Side chains at the interface of a minibinder and a periplasmic heavy metal sensor

The surface covered by the binder was mostly helical, a strip of small and hydrophobic residues bordered by lysines, arginines and glutamates. It belongs to a periplasmic heavy metal sensor from Pseudomonadota, and the sequence used may be a single domain of that protein.

Target sequence: MAKADELNGVPGPVHLLEMKAEISLTSEQISKIEELQSKMKKQAIAKGKELIALETELERHFMERAITAPLLHELLGEIDTTRSELRYIHLSTHLQTPKLLSEQQISRYNQLRGYSSSQDPCDNIPEGHDPEMFRKHNNCS

Starting binder, 77 residues in three helices: DLIERLMEEFIAELFELFENVDSLDEFLDVAWELARDFARKFREESGEDSEEDIRRFISFLTVALTSALEFYYDYFQ

In silico complex, binder last:
Amino acid sequence: MAKADELNGVPGPVHLLEMKAEISLTSEQISKIEELQSKMKKQAIAKGKELIALETELERHFMERAITAPLLHELLGEIDTTRSELRYIHLSTHLQTPKLLSEQQISRYNQLRGYSSSQDPCDNIPEGHDPEMFRKHNNCS
Amino acid sequence: DLIERLMEEFIAELFELFENVDSLDEFLDVAWELARDFARKFREESGEDSEEDIRRFISFLTVALTSALEFYYDYFQ
Repeated sequence: MAKADELNGVPGPVHLLEMKAEISLTSEQISKIEELQSKMKKQAIAKGKELIALETELERHFMERAITAPLLHELLGEIDTTRSELRYIHLSTHLQTPKLLSEQQISRYNQLRGYSSSQDPCDNIPEGHDPEMFRKHNNCS
Repeated sequence: DLIERLMEEFIAELFELFENVDSLDEFLDVAWELARDFARKFREESGEDSEEDIRRFISFLTVALTSALEFYYDYFQ
């Protein structure tokens, strides 16, 4: 269930606020992240209500033996659209968080979460490298 | 009808819960209790002679809760 944003070092506001001390967020950064979180929550609640209503409507039609192939296609299409919009709300919020952080804070966050900014956890350090930096970058792997 | 009314109430309270919790763990604990309370409410109001109606209501609770958990898990990331 890893999200593309988490695997690519684009942190979300909830996790950023959980780690505010560890990544040294300023008060101004915290305030802006809280605004972003609040905006995301409002949008997600609206779409979440739509999703749950659609899923329970689908269940109701099956239980009442009133489902037809056209109705099933229609409801699944609406569910897919709503899920896509929920995912967009979540991912687009993650696109905003890097704008509020320094590159060092993003790197620190990913380090603490166990994410690597390199392509492969087992990539090589070129000749003339520091082994300590290599281990820092991945659990070599 | 009774199923429809209680499901509307459950969904409303579920979203109110989401607005007032700060973590997924807290949401899970309270959402589970809310579902149990509504199952109990249904049994009390339905007369409990209809095992099918009870099963249908539990199915609706399950759908709503699983959908909400999937959605709320993503939010708390």

All structures and binding effects here were predicted by a model, and none was measured. A script chose the edits, always in the binder, and each variant was compared with the baseline, the best design up to that point.

The first variant was R56I + A68K. On the binder's third helix, Arg56 lay against the target's Met63, and Ala68 grazed its Ile52. Predicted binding was weaker, and the model could not place the binder reliably. A long, charged lysine may fit poorly beside a hydrophobic isoleucine, though replacing the arginine could also have mattered.

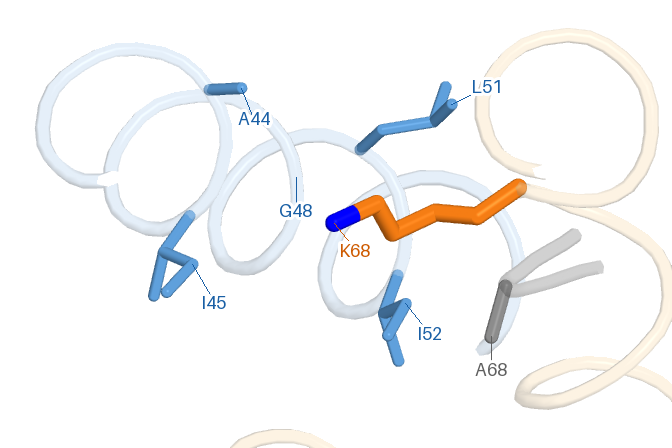
A68K near target Ala44, Ile45, Gly48, Leu51 and Ile52, with the old side chain in gray, the new one in orange and target residues in blue. Each close-up shows one of several predicted models, with close polar atoms joined by dashes; the discussion ignores those that don't recur across predictions.

M7F + L28K changed Met7 in the binder's first helix and Leu28 in its second, neither of which touched the target consistently. The pair was predicted to boost binding and became the baseline. Phe7 now rested on the target's Thr56, while Lys28 remained out of contact. The ring plausibly added buried surface, but the edits were not tested separately.

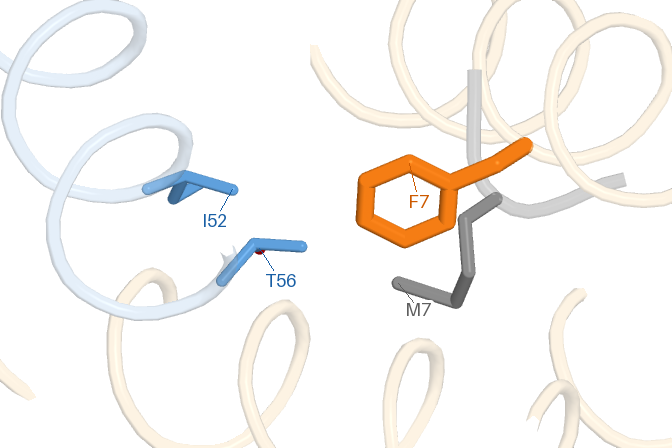
M7F with target Ile52 and Thr56.

Next came E19Q + R56F + Y73L. Binder Glu19 had a backbone hydrogen bond with target Lys41 and touched Ile45, Arg56 met target Met63 and formed a salt bridge with Glu64, and Tyr73 had no regular partner. This variant scored below the baseline. Gln19 stayed against both neighbors without the hydrogen bond, Phe56 touched Met63 and Glu64 but could not pair charges, and Leu73 just reached target Lys3. The lost polar interactions may have been the cost.

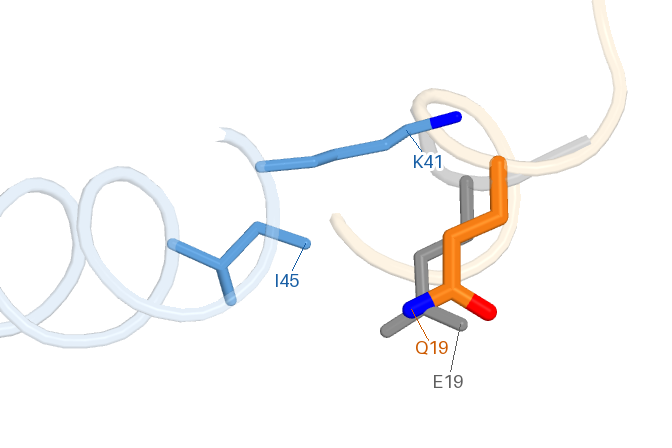
E19Q beside target Lys41 and Ile45.

F15W + V63A + S67E altered the middle of the interface. Binder Phe15 covered target Ile45, Gly48, Lys49 and Ile52, Val63 sat against target Glu55 and Glu59, and Ser67 brushed Ile52 and Glu55. The variant came out far behind in the prediction, with no trustworthy binding geometry. Tryptophan may have been too large, alanine may have left a gap, and Glu67 may have been repelled by the target's Glu55.

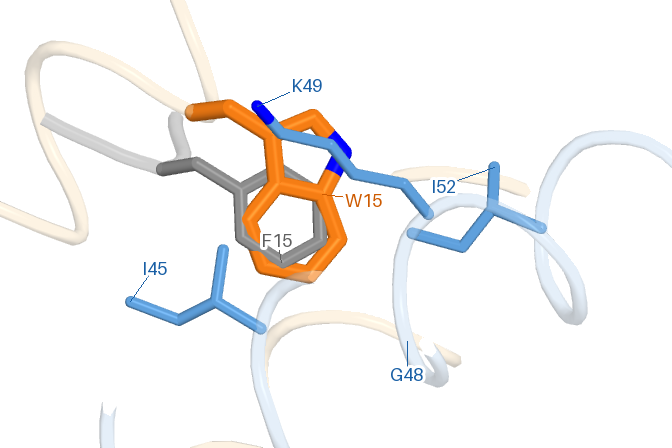
F15W with target Ile45, Gly48, Lys49 and Ile52.

D74E lengthened an acidic residue near the end of the binder's third helix, where Asp74 had a backbone hydrogen bond with target His90. Predicted binding was essentially unchanged, so the baseline stayed. Glu74 kept that bond and added a salt bridge to target Lys3. Exposed charge pairs often gain little, because water already satisfies both partners.

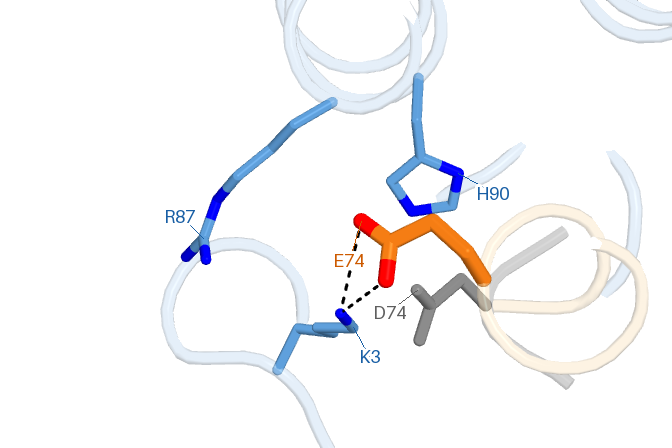
D74E with target Lys3, Arg87 and His90.

F76L edited the binder's terminal loop, where Phe76 leaned on target Val14. The edit was predicted to stabilize the complex and was carried forward. Leu76 settled against target Lys41 and Ile45 instead. Elsewhere, binder Phe18 reached target Ile52 and Phe71 reached Ala44, while Phe15 left Ile45 and Gly48. The smaller, branched side chain apparently suited the nonpolar surface formed by the isoleucine and the lysine's carbon chain.

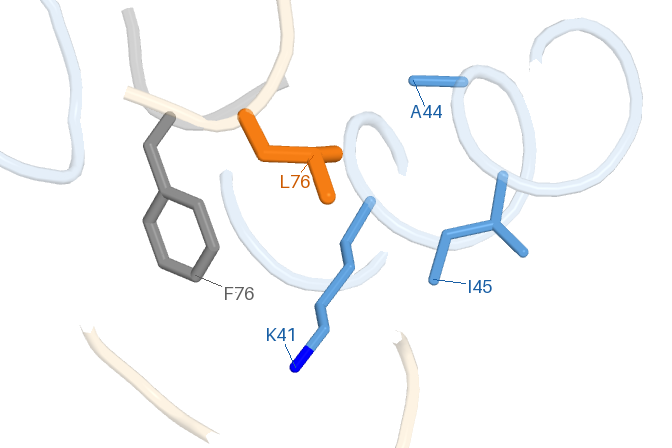
F76L with target Lys41, Ala44 and Ile45, the old binder laid onto the new pose.

In S67T + D74E, the outgoing Ser67 touched target Glu55, and Asp74 by now only skimmed target Met1 and His90. The pair scored level with the baseline and was not kept. Thr67 spread onto target Leu51 and Ile52, and Glu74 stayed as peripheral as the aspartate. Binder Phe18 lost Ile52 and Leu76 lost Ile45, so contacts seem to have been traded with no net benefit.

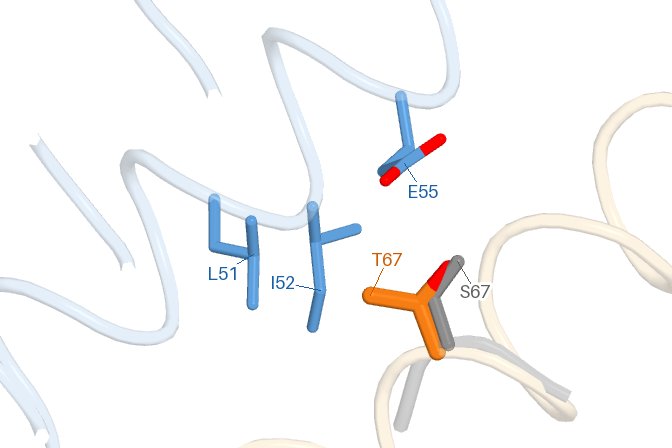
S67T with target Leu51, Ile52 and Glu55.

F18G + D74N + L76D replaced that same Asp74 and both Phe18 and Leu76. Binder Phe18 had a backbone hydrogen bond with target Lys41 and lay on Ile45 and Ile52, while Leu76 covered Lys41 and Ile45. These edits were predicted to diminish binding sharply. Gly18 hardly reached Lys41 and Asp76 drifted toward target Val14, although Asn74 engaged Met1 and His90. Removing two hydrophobic side chains from around Ile45 was the likely problem, and glycine also tends to weaken a helix.

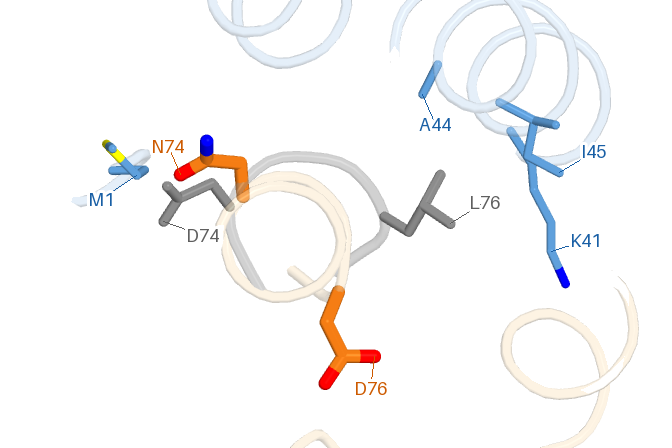
D74N and L76D with target Met1, Lys41, Ala44 and Ile45.

F15Y + L76E added a hydroxyl to Phe15, then against target Lys49 and Ile52, and put a charge in place of Leu76 at Lys41 and Ile45. Predicted binding was much weaker. Tyr15 kept both contacts and hydrogen-bonded to the backbone of Lys49. Glu76, however, retained only a glancing contact with target Val14, and binder Phe18 lost its hold on Lys41 and Ile45. The acid was the likelier culprit, since it abandoned the leucine's site just as aspartate had.

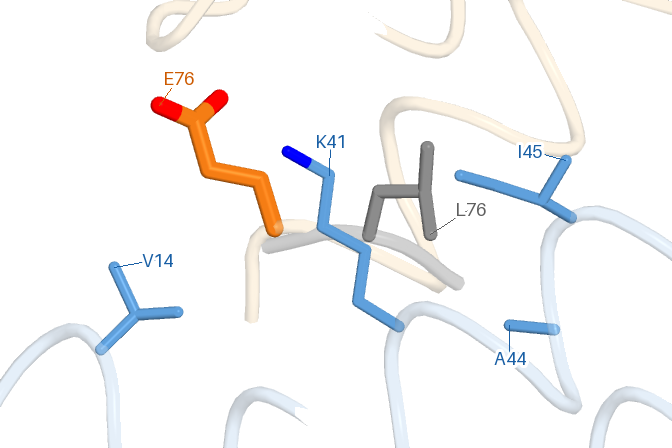
L76E with target Val14, Lys41, Ala44 and Ile45.

F7L + V21L + Y75E touched three separate parts of the binder. Phe7 rested on target Thr56, the loop residue Val21 grazed Lys41, and Tyr75 lay across Leu86 and Arg87. The variant scored far below the baseline, and its placement was too uncertain to read contacts from. Losing two aromatic rings may explain this, as even an acid that could pair with Arg87 would cover Leu86 poorly.

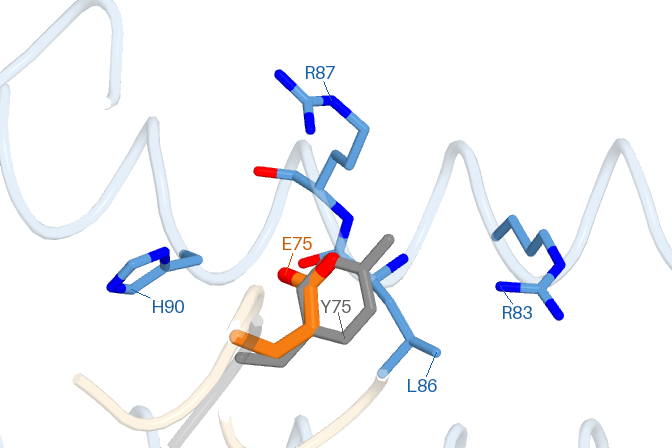
Y75E with target Arg83, Leu86, Arg87 and His90.

F71R + D74N + L76W focused on the binder's far end. Phe71 nestled among target Ala44, Ile45, Gly48 and Leu86, Asp74 skimmed Met1 and His90, and Leu76 met Lys41 and Ile45. The combination was predicted to destabilize the complex severely, and no dependable arrangement emerged. Arginine would bring a charge into a nonpolar hollow, and tryptophan might crowd a site where leucine had outdone phenylalanine.

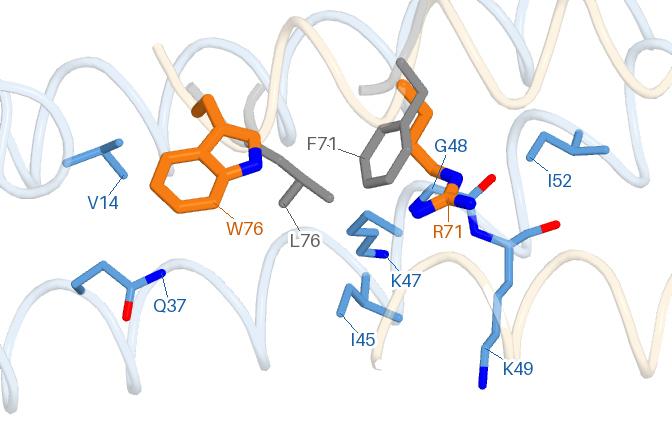
F71R and L76W with target Val14, Ile45, Gly48, Lys49 and Ile52, the variant laid onto the earlier design's pose.

With F15Q + D22Q + Y73W, the residues replaced were Phe15, on target Lys49 and Ile52, and Asp22 and Tyr73, which lightly touched target Lys41 and Met1 respectively. It came out well behind in the prediction. Gln15 shifted to target Ile45, binder Leu76 lost that residue, and neither Gln22 nor Trp73 found a lasting partner. A polar amide may be a poor substitute at position 15, but its share of the loss was unclear.

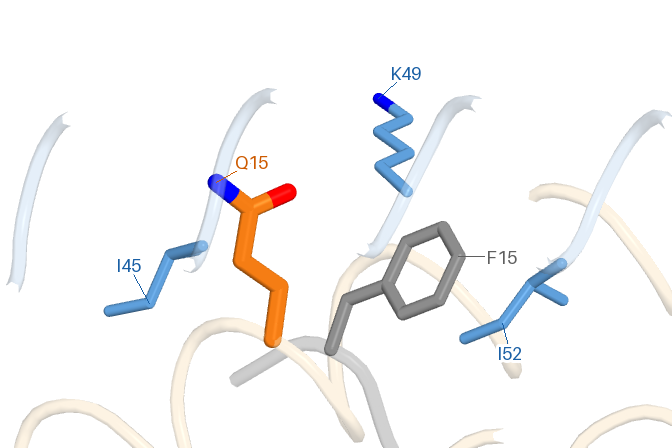
F15Q with target Ile45, Lys49 and Ile52.

L14I + F15Y + L24F again edited Phe15 at target Lys49 and Ile52, along with two leucines that made no consistent contact, in the binder's first and second helices. The variant came out ahead in the prediction and became the baseline. Ile14 stayed off the target and Tyr15 kept only Lys49, but Phe24 met target Asp130 and Met133. Binder Lys28, introduced earlier, formed a salt bridge with Asp130, and Tyr73 hydrogen-bonded to target His129. This added patch may explain the gain, despite bringing binder Asp25 near the like-charged Asp130, though no edit was isolated. Tyrosine's acceptability here also pointed further toward L76E as the trouble in the earlier pair.

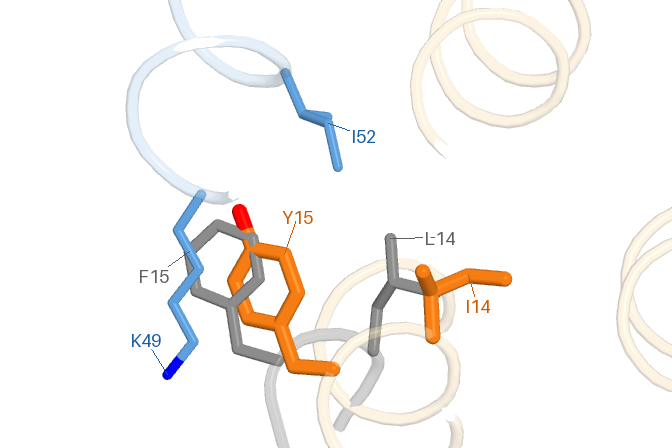
F15Y and L14I with target Lys49 and Ile52.

Y15V + S67T put branched side chains in place of Tyr15, on target Lys49, and Ser67, on target Ile52 and Glu55. Predicted binding hardly moved, and the baseline stood. Val15 still touched Lys49, while Thr67 exchanged Glu55 for target Leu51. In this setting, position 15 evidently did not need a ring.

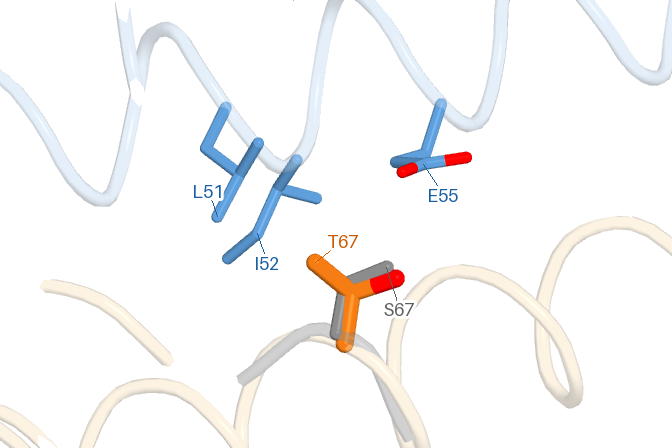
S67T next to target Leu51, Ile52 and Glu55.

A64M enlarged a third-helix alanine that lay just within reach of target Ile52 and Thr56. It was predicted to diminish binding. Met64 made fuller contact with Ile52, and binder Val21 and Asp22 gained polar interactions with target Lys41. Those contacts did not explain the decline, though the longer side chain may have strained a close fit between helices.

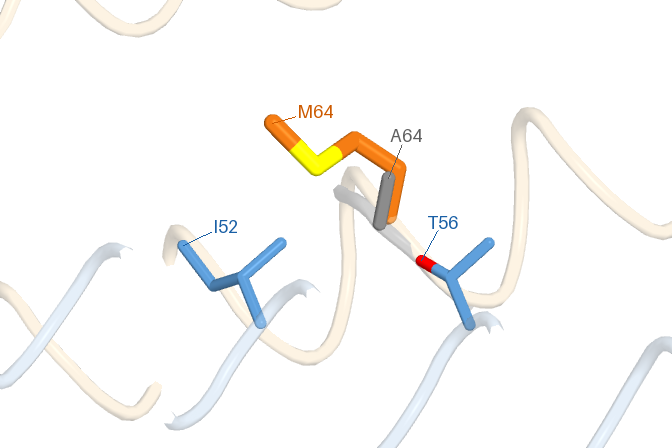
A64M with target Ile52 and Thr56.

D74E was then tried on this baseline, in which Asp74 hydrogen-bonded to target His137. Once again it scored about the same and was not adopted. Glu74 only brushed target Met1 and His90, and binder Phe24 lost Asp130 and Met133. That those contacts could vanish at no clear cost left some doubt about how much the patch contributed.

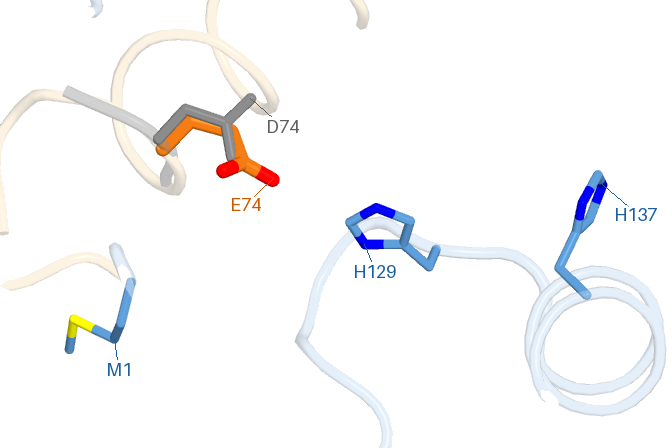
D74E with target Met1, His129 and His137.

S67K + Y75G replaced Ser67, against target Ile52 and Glu55, and Tyr75, across target Leu86 and Arg87. Predicted binding was far weaker. Lys67 formed a salt bridge with Glu55 but also approached the target's positively charged Arg83. Gly75 offered only a backbone hydrogen bond to target His90, and binder Phe24 lost its contacts. The missing ring and the mixed charges around the lysine could both have contributed.

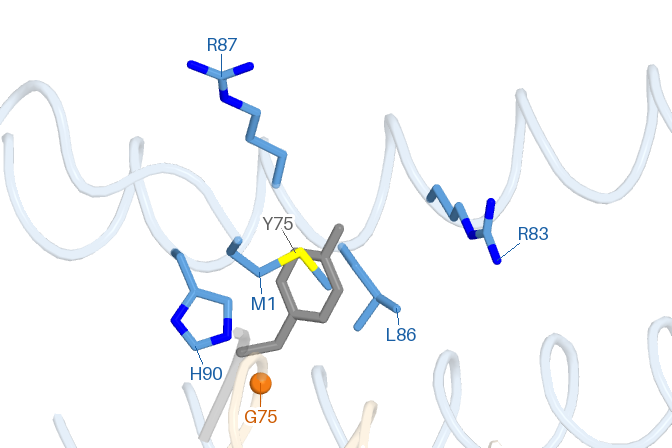
Y75G with target Met1, Arg83, Leu86, Arg87 and His90.

The best design overall carried M7F + L14I + F15Y + L24F + L28K + F76L. It scored far above the starting binder, and its interface was predicted with confidence.

Final binder: DLIERLFEEFIAEIYELFENVDSFDEFKDVAWELARDFARKFREESGEDSEEDIRRFISFLTVALTSALEFYYDYLQ

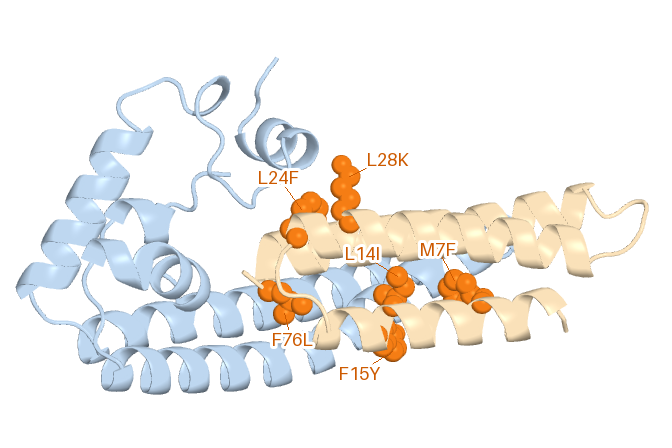
The final complex, with the target in pale blue, the binder in pale orange and side chains that differ from the start as orange spheres.

The predictions favored hydrophobic coverage of the target's helical strip. Binder Phe18, Phe71 and Leu76 surrounded target Ile45, with Phe71 also spanning Ala44, Gly48 and Leu86. Binder Tyr75 covered target Leu86 and Arg87, while Phe7 and Phe60 met Thr56. Leucine's advantage over phenylalanine at 76 was the only improvement traced to a single edit. Along the target's Glu55, Glu59 and Met63, the binder retained Val63, a hydrogen-bonding Ser59 and Arg56.

The models also favored small residues at binder positions 64 and 67, with alanine at the former and serine or threonine at the latter. Position 15 accepted phenylalanine, tyrosine or valine, and 74 took either acid. Binder Phe24, Lys28 and Tyr73 offered rings and polar partners to the target's region from His129 to His137, a plausible but less certain asset. The predictions argued against bulk at 64 and, from combined edits only, against charges at 67, 68, 71 and 76, tryptophan or glutamine at 15, and removing the rings at 18 and 75. A new salt bridge or hydrogen bond was not in itself a sign of stronger predicted binding.